# Fitting a nanobody to a bacterial DUF2237 protein

A protein surface that mixes charged, polar and oily groups poses a chemical problem. Covering the oily parts is favorable, but it also strips water from their polar neighbors, which then need new partners. The site considered here, on a bacterial DUF2237 domain-containing protein, is such a surface.

Target sequence: MEMDESINVFGEALVGCGGDPVTGFFRDNKCNTSPQDVGSHTICIEASQQFLEFSRFKGNDLSTPRPEFNFDGIKPGDTWCLCAERWLEAYQGDRAPRVHLRKTHIKALEVVPIEILKKYALDLS

Starting nanobody (VHH): QLQLVESGGGLVQAGGSMRLSCAASRNIINYDMGWHRQAPGKQRELVAKIVGPIITYADSVKGRFTISRDNTKNTVYLQMNSLKVEDTAVYYCAAYLSGTAQVYWGQGTQVTVSS

Modelled complex:
Amino acid sequence: MEMDESINVFGEALVGCGGDPVTGFFRDNKCNTSPQDVGSHTICIEASQQFLEFSRFKGNDLSTPRPEFNFDGIKPGDTWCLCAERWLEAYQGDRAPRVHLRKTHIKALEVVPIEILKKYALDLS
Amino acid sequence: QLQLVESGGGLVQAGGSMRLSCAASRNIINYDMGWHRQAPGKQRELVAKIVGPIITYADSVKGRFTISRDNTKNTVYLQMNSLKVEDTAVYYCAAYLSGTAQVYWGQGTQVTVSS
């Protein structure tokens, strides 16, 4: 499985997106991706309570542990490599979480324009 | 464990149409679903996917292909119209459960478009 080049939305080296809980399609704590990453786990978020509740309501439950997949669930304040389309869904529902642009893979821009992501950035200025 | 079985592939003339089906072994309501394809000597590429309410198509198939799902039948479809020789590939159904790294793949179905 070939990993796409590890580049953030600014064309710079991708910065890690946490480590507790472990995240990323490759479980390497970076929002790296590949053509086989159906979920497009490219947007590094800081989870919020309102986003997690919205996500559960929309059938993308990130709060409930799934030990069979080594997934402990995420809590408000945790960083996570979120599916780009699920971020867009949350944005359309006015529940999108804040994002770390330097920790967000450039492939996220195939789904969400940079101008929209900038409105939710934690790491501008 | 989720199993996915594709069907509907075969030989079709350029300009023709074909519908692929992907039958899942259990309820897929909480899964994001997609179709990928792999031509000989090339990497597997996204064709179409449904993630929540968001449907995404590769640029090369926009306007010709339509992905849909029927959760009551645990089935995902790919309607392919105006087929081109370059659409020739093995087509794979994929399923993804959010919050995991697990992607479930079908065995693939061959689509061959002749001129």
């Amino acid at each position: 499985m070939e990993m796409d080049e590890s580049i953030n939305v600014f064309g710079e080296a991708l910065v890690g997106c946490g480590g507790d809980p472990v995240t990323g399609f490759f479980r390497d704590n970076k929002c790296n991706t590949s053509p086989q990453d159906v979920g497009s786990h490219t947007i590094c978020i800081e989870a919020s309570q309102q986003f997690l509740e919205f996500s559960r309501f929309k059938g993308n439950d990130l709060s409930t542990p799934r030990p069979e997949f080594n997934f402990d669930g995420i809590k408000p304040g945790d960083t996570w490599c979120l599916c780009a389309e699920r971020w867009l869904e949350a944005y359309q529902g006015d529940r999108a979480p804040r994002v770390h642009l330097r920790k967000t893979h450039i492939k996220a821009l195939e789904v969400v324009p940079i101008e929209i992501l900038k409105k939710y950035a934690l790491d501008l200025s | 464990q989720l199993q996915l079985v594709e069907s509907g592939g075969g030989l079709v003339q350029a300009g023709g149409s074909m519908r692929l089906s992907c039958a899942a072994s259990r309820n897929i309501i909480n899964y994001d679903m997609g179709w990928h394809r792999q031509a000989p000597g090339k990497q597997r590429e996204l064709v179409a996917k449904i993630v929540g309410p968001i449907i995404t198509y590769a640029d090369s198939v926009k306007g010709r292909f339509t992905i849909s799902r029927d959760n009551t039948k645990n089935t995902v479809y790919l309607q392919m119209n105006s087929l081109k020789v370059e659409d020739t590939a093995v087509y794979y159904c994929a399923a993804y459960l959010s919050g995991t790294a697990q992607v479930y793949w079908g065995q693939g179905t061959q689509v061959t478009v002749s001129s």

Residues are numbered sequentially along each chain, not by an antibody scheme, and CDR1, CDR2 and CDR3 are the binder's variable loops. Structures and binding effects alike are a prediction model's presumably sensible guesses, and none is measured.

Each step makes substitutions in the template, the best binder so far. The first template is the starting nanobody, which the model cannot place reliably on the target.

## 1. T56→H

The binder's T56 lies in CDR2, and its partners on the target are unknown. What happens when a histidine ring replaces this small polar side chain?

Prediction: Modelled binding stays about the same, and the template keeps T56. The variant's placement is also uncertain, so H56 has no contacts to interpret.

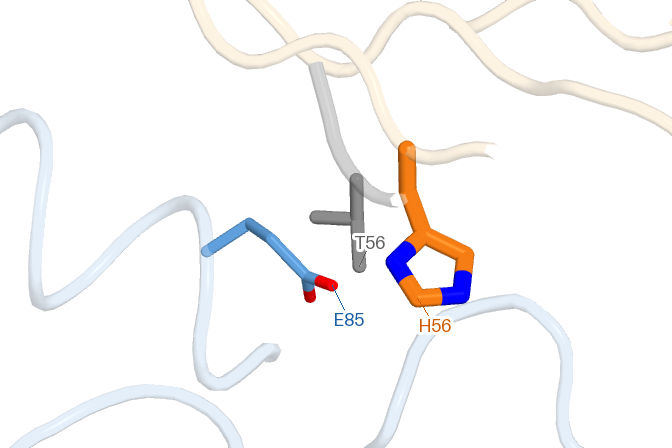
T56→H is shown near target E85, with the old side chain gray, the new one orange and the target's residues blue. These views use one predicted model apiece and draw its polar contacts as dashes; the text follows the consensus of the predictions, so the two can differ.

## 2. T100→E

In CDR3, the binder's T100 has no established contacts. How does a longer, negatively charged glutamate fare there?

Prediction: The substitution is predicted to weaken binding and is dropped. Without a dependable structure, the effects of length and charge cannot be separated.

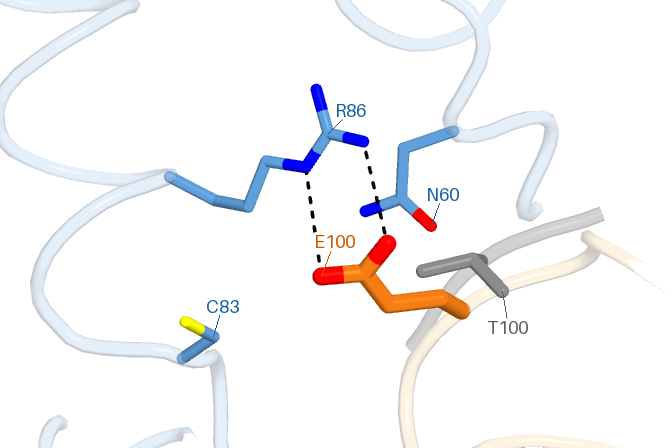
T100→E appears with target N60, C83 and R86, the old binder laid onto the new pose.

## 3. K49→H + A94→L

Neither K49 in the binder's CDR2 nor A94 in its CDR3 has known partners. What follows from trading the lysine for a mostly neutral ring while enlarging the alanine?

Prediction: The pair comes out behind the template. The complex remains uncertain, and either substitution could be responsible.

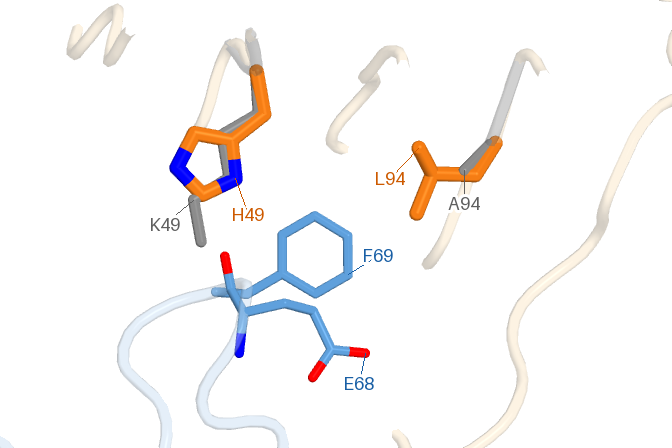
K49→H + A94→L is drawn with target E68 and F69, the old binder overlaid on the new pose.

## 4. G52→P

The binder's G52, also without assigned contacts, gives CDR2 a flexible joint. What does a rigid proline do in its place?

Prediction: The modelled interface deteriorates, so glycine stays. Proline may forbid a backbone shape that the loop needs, although no reliable contacts support this inference.

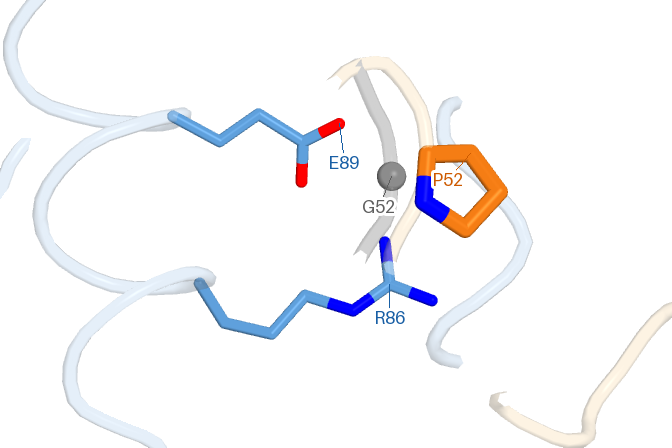
G52→P is shown beside target R86 and E89.

## 5. G52→L

Leucine restricts the backbone less than proline and offers a sizable oily surface. How does it compare with the binder's G52?

Prediction: Leucine also comes out behind, with no settled placement. The loop may depend on glycine's small size or its access to unusual backbone angles.

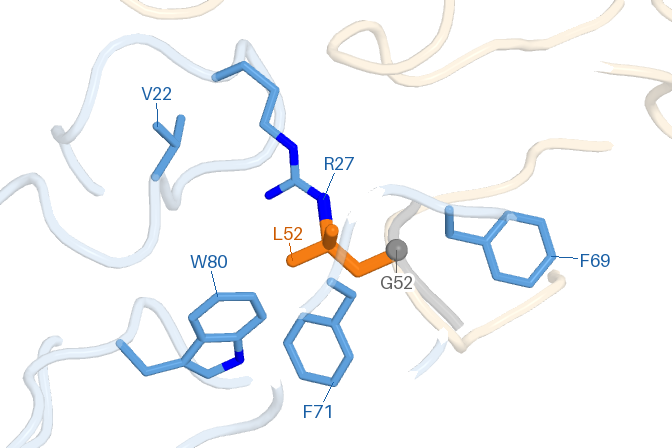
G52→L appears with target V22, R27, F69, F71 and W80, the old binder laid onto the new pose.

## 6. S98→Y

The binder's S98 sits in CDR3, its contacts undetermined. What if its hydroxyl moves to the tip of a large aromatic ring?

Prediction: Binding is expected to weaken, and the template keeps serine. Bulk is a possible cause, but the structure is too uncertain to show crowding.

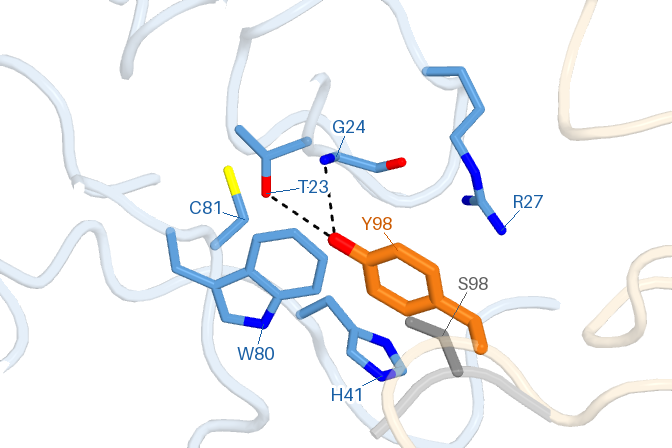
S98→Y is drawn with target residues including R27, H41 and W80, the old binder overlaid on the new pose.

## 7. G52→D

Aspartate is short, charged and common in turns. How does it serve in place of G52 in the binder's CDR2?

Prediction: This variant falls behind the template and has no trustworthy placement. Three chemically different replacements all lose, which suggests that the loop prefers glycine itself.

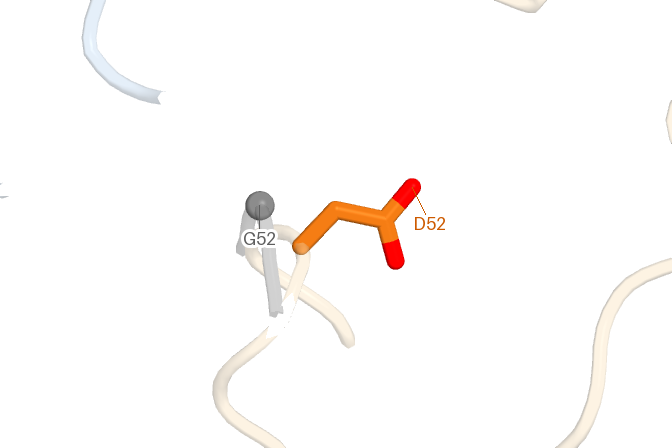
G52→D is shown with the old binder laid onto the new pose and no target residue close enough to draw.

## 8. S98→G + T100→Q

The binder's S98 and T100 both carry hydroxyls with no known partners. What comes of removing the first side chain and lengthening the second?

Prediction: Together they are predicted to weaken binding, and neither is kept. No dependable contacts explain the loss.

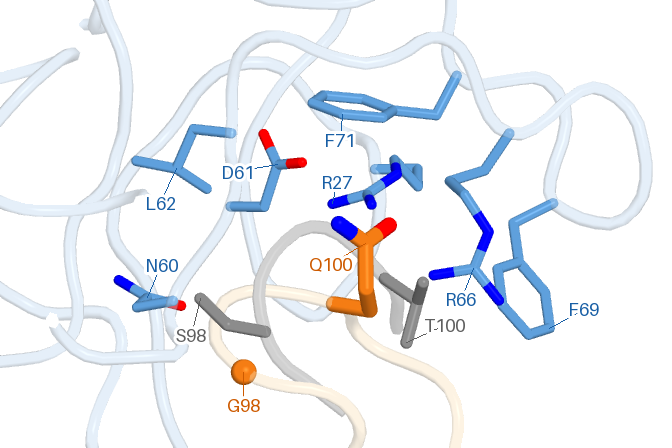
S98→G + T100→Q appears among target residues including R27, N60, L62 and F69.

## 9. Y96→R + T100→G

Like T100, the binder's Y96 lies in CDR3 without defined contacts. How does the loop respond to a positive charge at 96 and extra flexibility at 100?

Prediction: The modelled interface deteriorates, and the template stands. Every variant lacking T100 has lost ground, but only step 2 isolates that position, and none is placed reliably.

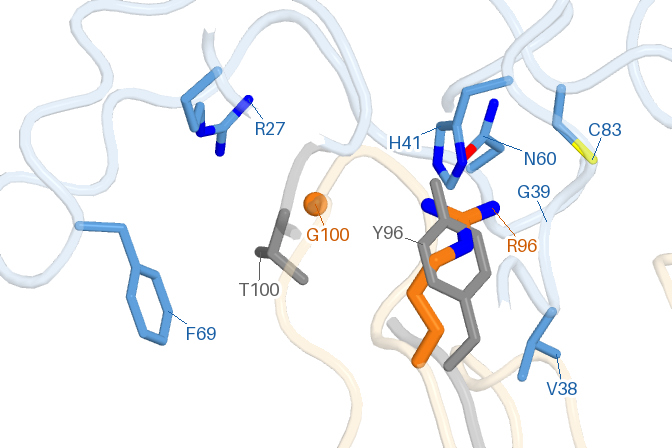
Y96→R + T100→G is shown with target residues including V38, G39, H41 and F69.

## 10. N30→L

The binder's N30 belongs to CDR1, and what it touches is unclear. Does an oily side chain of similar size make a difference?

Prediction: Computed binding is essentially unchanged, so N30 remains. The position may be tolerant, though a binder with an unsettled placement offers thin evidence.

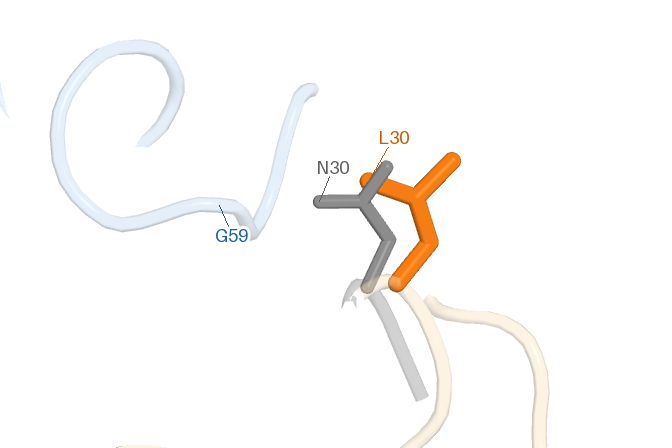
N30→L is drawn near target G59.

## 11. I54→Y + T56→A

The binder's I54 and T56 are near neighbors in CDR2, both without assigned partners. What results from making one aromatic and trimming the other?

Prediction: The combination comes out behind and is set aside. Its uncertain structure cannot tell us which substitution matters.

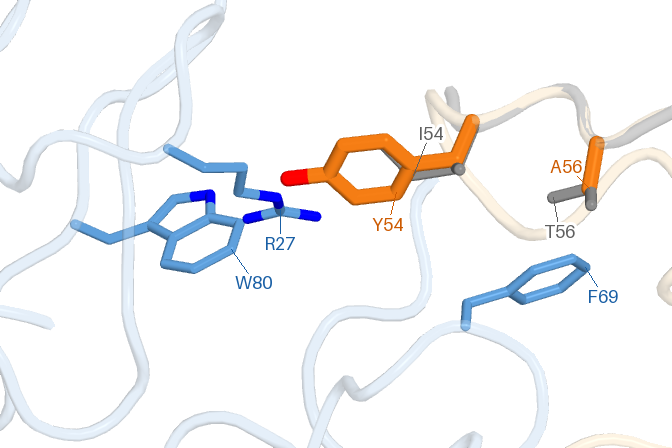
I54→Y + T56→A appears with target R27, F69 and W80, the old binder overlaid on the new pose.

## 12. S98→H

Histidine is smaller than tyrosine and can donate or accept hydrogen bonds. How does it do in place of the binder's S98?

Prediction: Weaker binding is predicted, again without a clear placement, and serine stays. Both rings tried here lose, perhaps because space is limited.

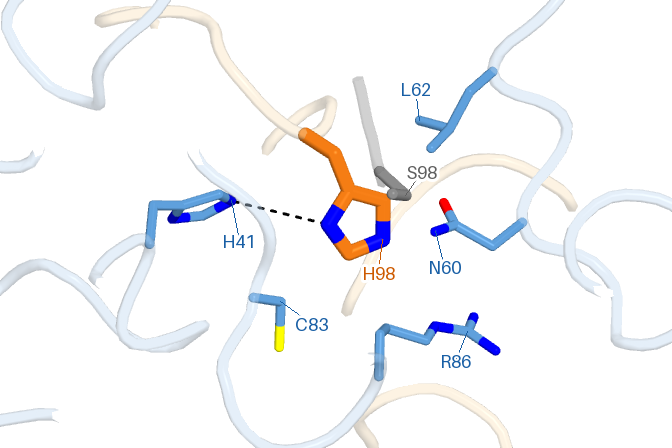
S98→H is shown with target H41, N60, L62, C83 and R86.

## 13. I54→K + Q102→M

Contacts are unknown for the binder's I54 in CDR2 and Q102 in CDR3. What if the oily residue becomes charged and the polar one becomes oily?

Prediction: The modelled interface deteriorates, and both substitutions are discarded. The complex is too poorly defined to supply a reason.

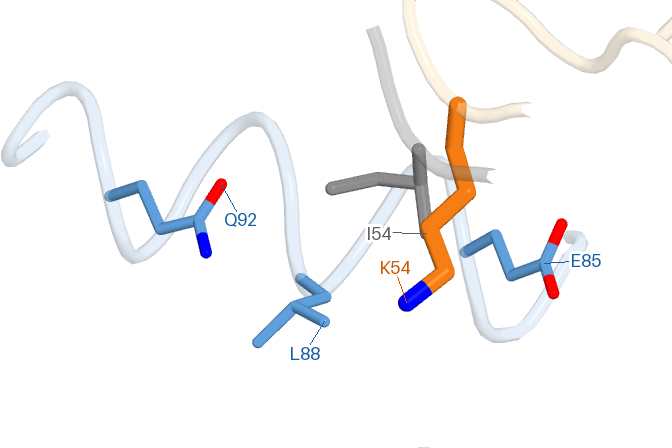
I54→K is drawn with target E85, L88 and Q92.

## 14. T56→F

Phenylalanine brings a ring with no polar atoms. What is its effect in place of T56 in the binder's CDR2?

Prediction: It comes out behind, leaving the starting nanobody as the template. Since histidine is tolerated, this position may prefer some polarity, though there are no firm contacts to check.

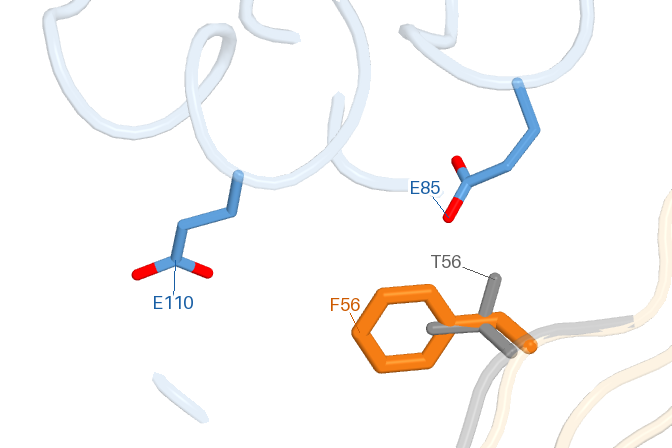
T56→F appears beside target E85 and E110.

## 15. P53→T + S98→D

The binder's P53 stiffens CDR2 and, like S98 in CDR3, has no identifiable partners. What happens with threonine at 53 and a short acid at 98?

Prediction: The pair is predicted to strengthen binding and becomes the template. The model now places the binder with confidence. The backbone of its T53 hydrogen-bonds to target E89, while its D98 hydrogen-bonds to target H41 and N60 and rests against the latter.

Threonine has a backbone NH that proline lacks, and aspartate can accept hydrogen bonds without the bulk of the rings tried earlier. Both are plausible reasons for the gain, but neither substitution is tested alone.

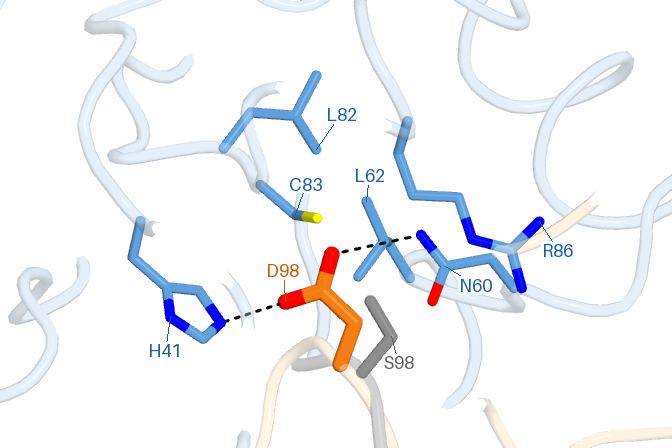
S98→D is shown with target H41, N60, L62, L82, C83 and R86.

## 16. G99→Y

In the new template, G99 of CDR3 makes a backbone hydrogen bond to target R27. What follows when this glycine acquires a large aromatic side chain?

Prediction: The modelled interface improves greatly, and Y99 is carried forward. It keeps the backbone bond and nestles against target L62, R66, F69, F71 and W80. The ring probably helps by covering a largely hydrophobic patch that glycine leaves open.

Other binder residues adjust. I54 now touches target E89, while Q102 leaves target F69. D98 meets target L62 and bonds to target H41 through its backbone instead of its side chain.

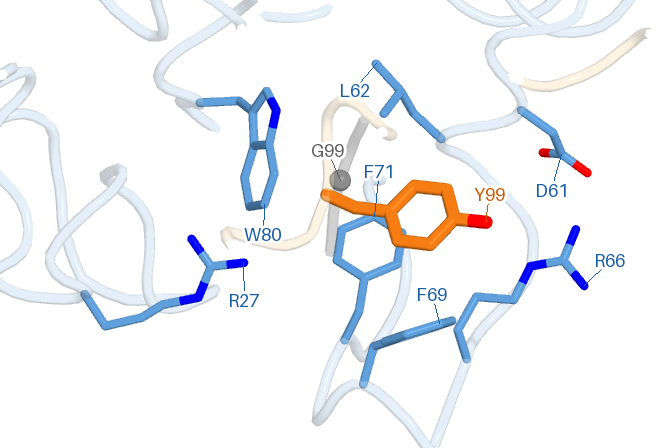
G99→Y appears among target R27, D61, L62, R66, F69, F71 and W80.

## 17. V51→D + A101→P

The binder's V51 in CDR2 lies against target E85 and R86, and its A101 in CDR3 touches target F25. How does the design fare with an acid at 51 and a proline at 101?

Prediction: It comes out far ahead and becomes the template. P101 keeps the contact with target F25. D51 still touches target E85, bringing like charges close, and no longer rests on target R86. Elsewhere, binder K49 settles against target E85, binder L97 gains a backbone hydrogen bond to target H41, and binder Y99 loses contact with target W80.

These contacts do not readily explain so large a gain. Proline may hold CDR3 in a suitable shape, and the binder's positive K49 may offset the repulsion between the acids. The credit belongs to the pair, since neither substitution is isolated.

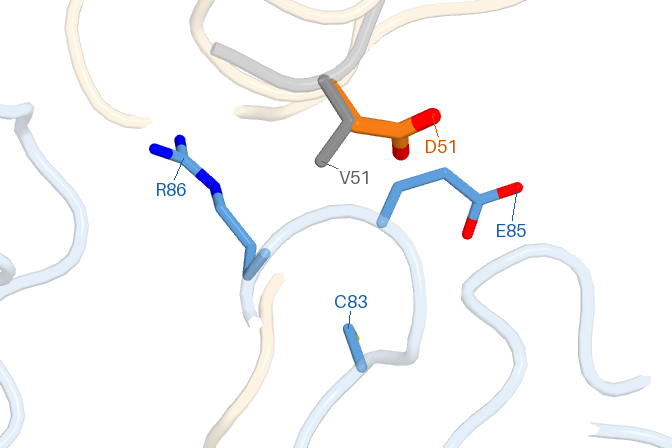
V51→D is drawn with target C83, E85 and R86.

## 18. Y99→W

The binder's Y99 now contacts target L62, R66, F69 and F71, with its backbone bonded to target R27. What does the larger ring system of tryptophan change?

Prediction: The two designs finish about level, so the template keeps tyrosine. W99 preserves most of these contacts but exchanges target L62 for N60 and D61, and binder L97 loses touch with target F69. Gains and losses may cancel, suggesting that the patch accepts either aromatic residue.

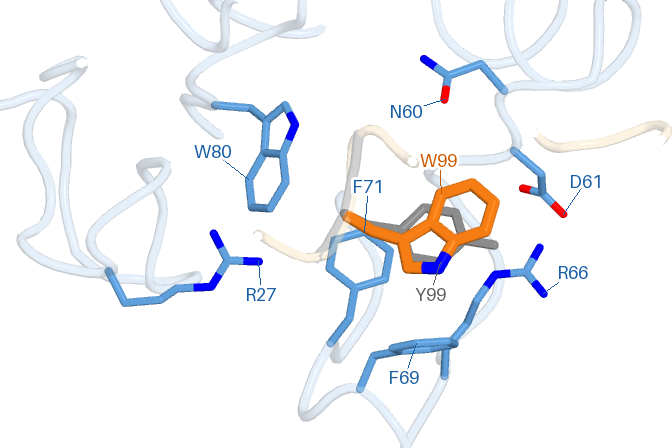
Y99→W is shown with target R27, N60, D61, R66, F69, F71 and W80.

## 19. K49→H + I54→R

In CDR2, the binder's K49 forms a salt bridge with target E85 and a hydrogen bond to the backbone of target V38. Its I54 leans on target E85, L88 and E89. What if the positive charge moves from 49 to 54, beside those glutamates?

Prediction: Binding is predicted to weaken sharply, and the template is retained. The model can no longer place the binder reliably, so the new contacts are unknown.

Histidine is probably too short and too weakly charged to do lysine's job, and arginine may fit the helix surface less well than isoleucine. Steps 3, 11 and 13 agree with this reading, but neither position is ever changed alone.

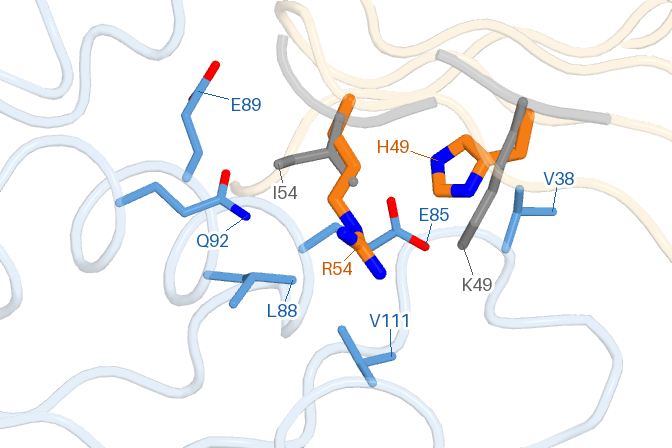
K49→H + I54→R appears with target V38, E85, L88, E89, Q92 and V111.

## What this target wants from a binder

The best design is the template from step 17, carrying V51→D + P53→T + S98→D + G99→Y + A101→P. It comes out far ahead of the start in the prediction, with a confidently modelled interface.

Final sequence: QLQLVESGGGLVQAGGSMRLSCAASRNIINYDMGWHRQAPGKQRELVAKIDGTIITYADSVKGRFTISRDNTKNTVYLQMNSLKVEDTAVYYCAAYLDYTPQVYWGQGTQVTVSS

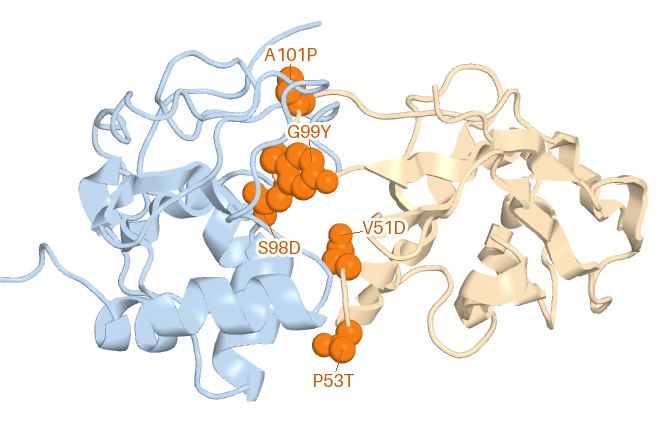
The whole final complex shows the target in pale blue, the binder in pale orange and the side chains that differ from the start as orange spheres.

In CDR3, the predictions favor a short acid beside a large aromatic residue. The binder's D98 hydrogen-bonds to target N60, W80 and the backbone of C83, while the backbones of binder L97 and D98 engage target H41. Tyrosine or tryptophan at binder position 99 covers the patch around target F69 and F71, and tyrosine there gives the only gain traceable to a single substitution. Further along, binder P101 rests on target F25.

In CDR2, they favor a long positive side chain at 49 to reach target E85, a small hydrogen-bonding residue at 53 for target E89, and an oily one at 54 against target L88. These preferences rest on contacts and paired substitutions. Binder D51 belongs to the best design, but that is no evidence that neighboring like charges help.

Around these positions, binder D32 forms a salt bridge with target R86, and binder Y96 and V103 join framework H36 and W105 around target V38. None of these binder residues is tested individually.

The predictions argue against replacing the binder's G52, and against tyrosine or histidine at 98, phenylalanine at 56, glutamate at 100, or giving up K49 and I54 together. They favor a binder that covers the target's hydrophobic patches while supplying partners for the polar groups beside them.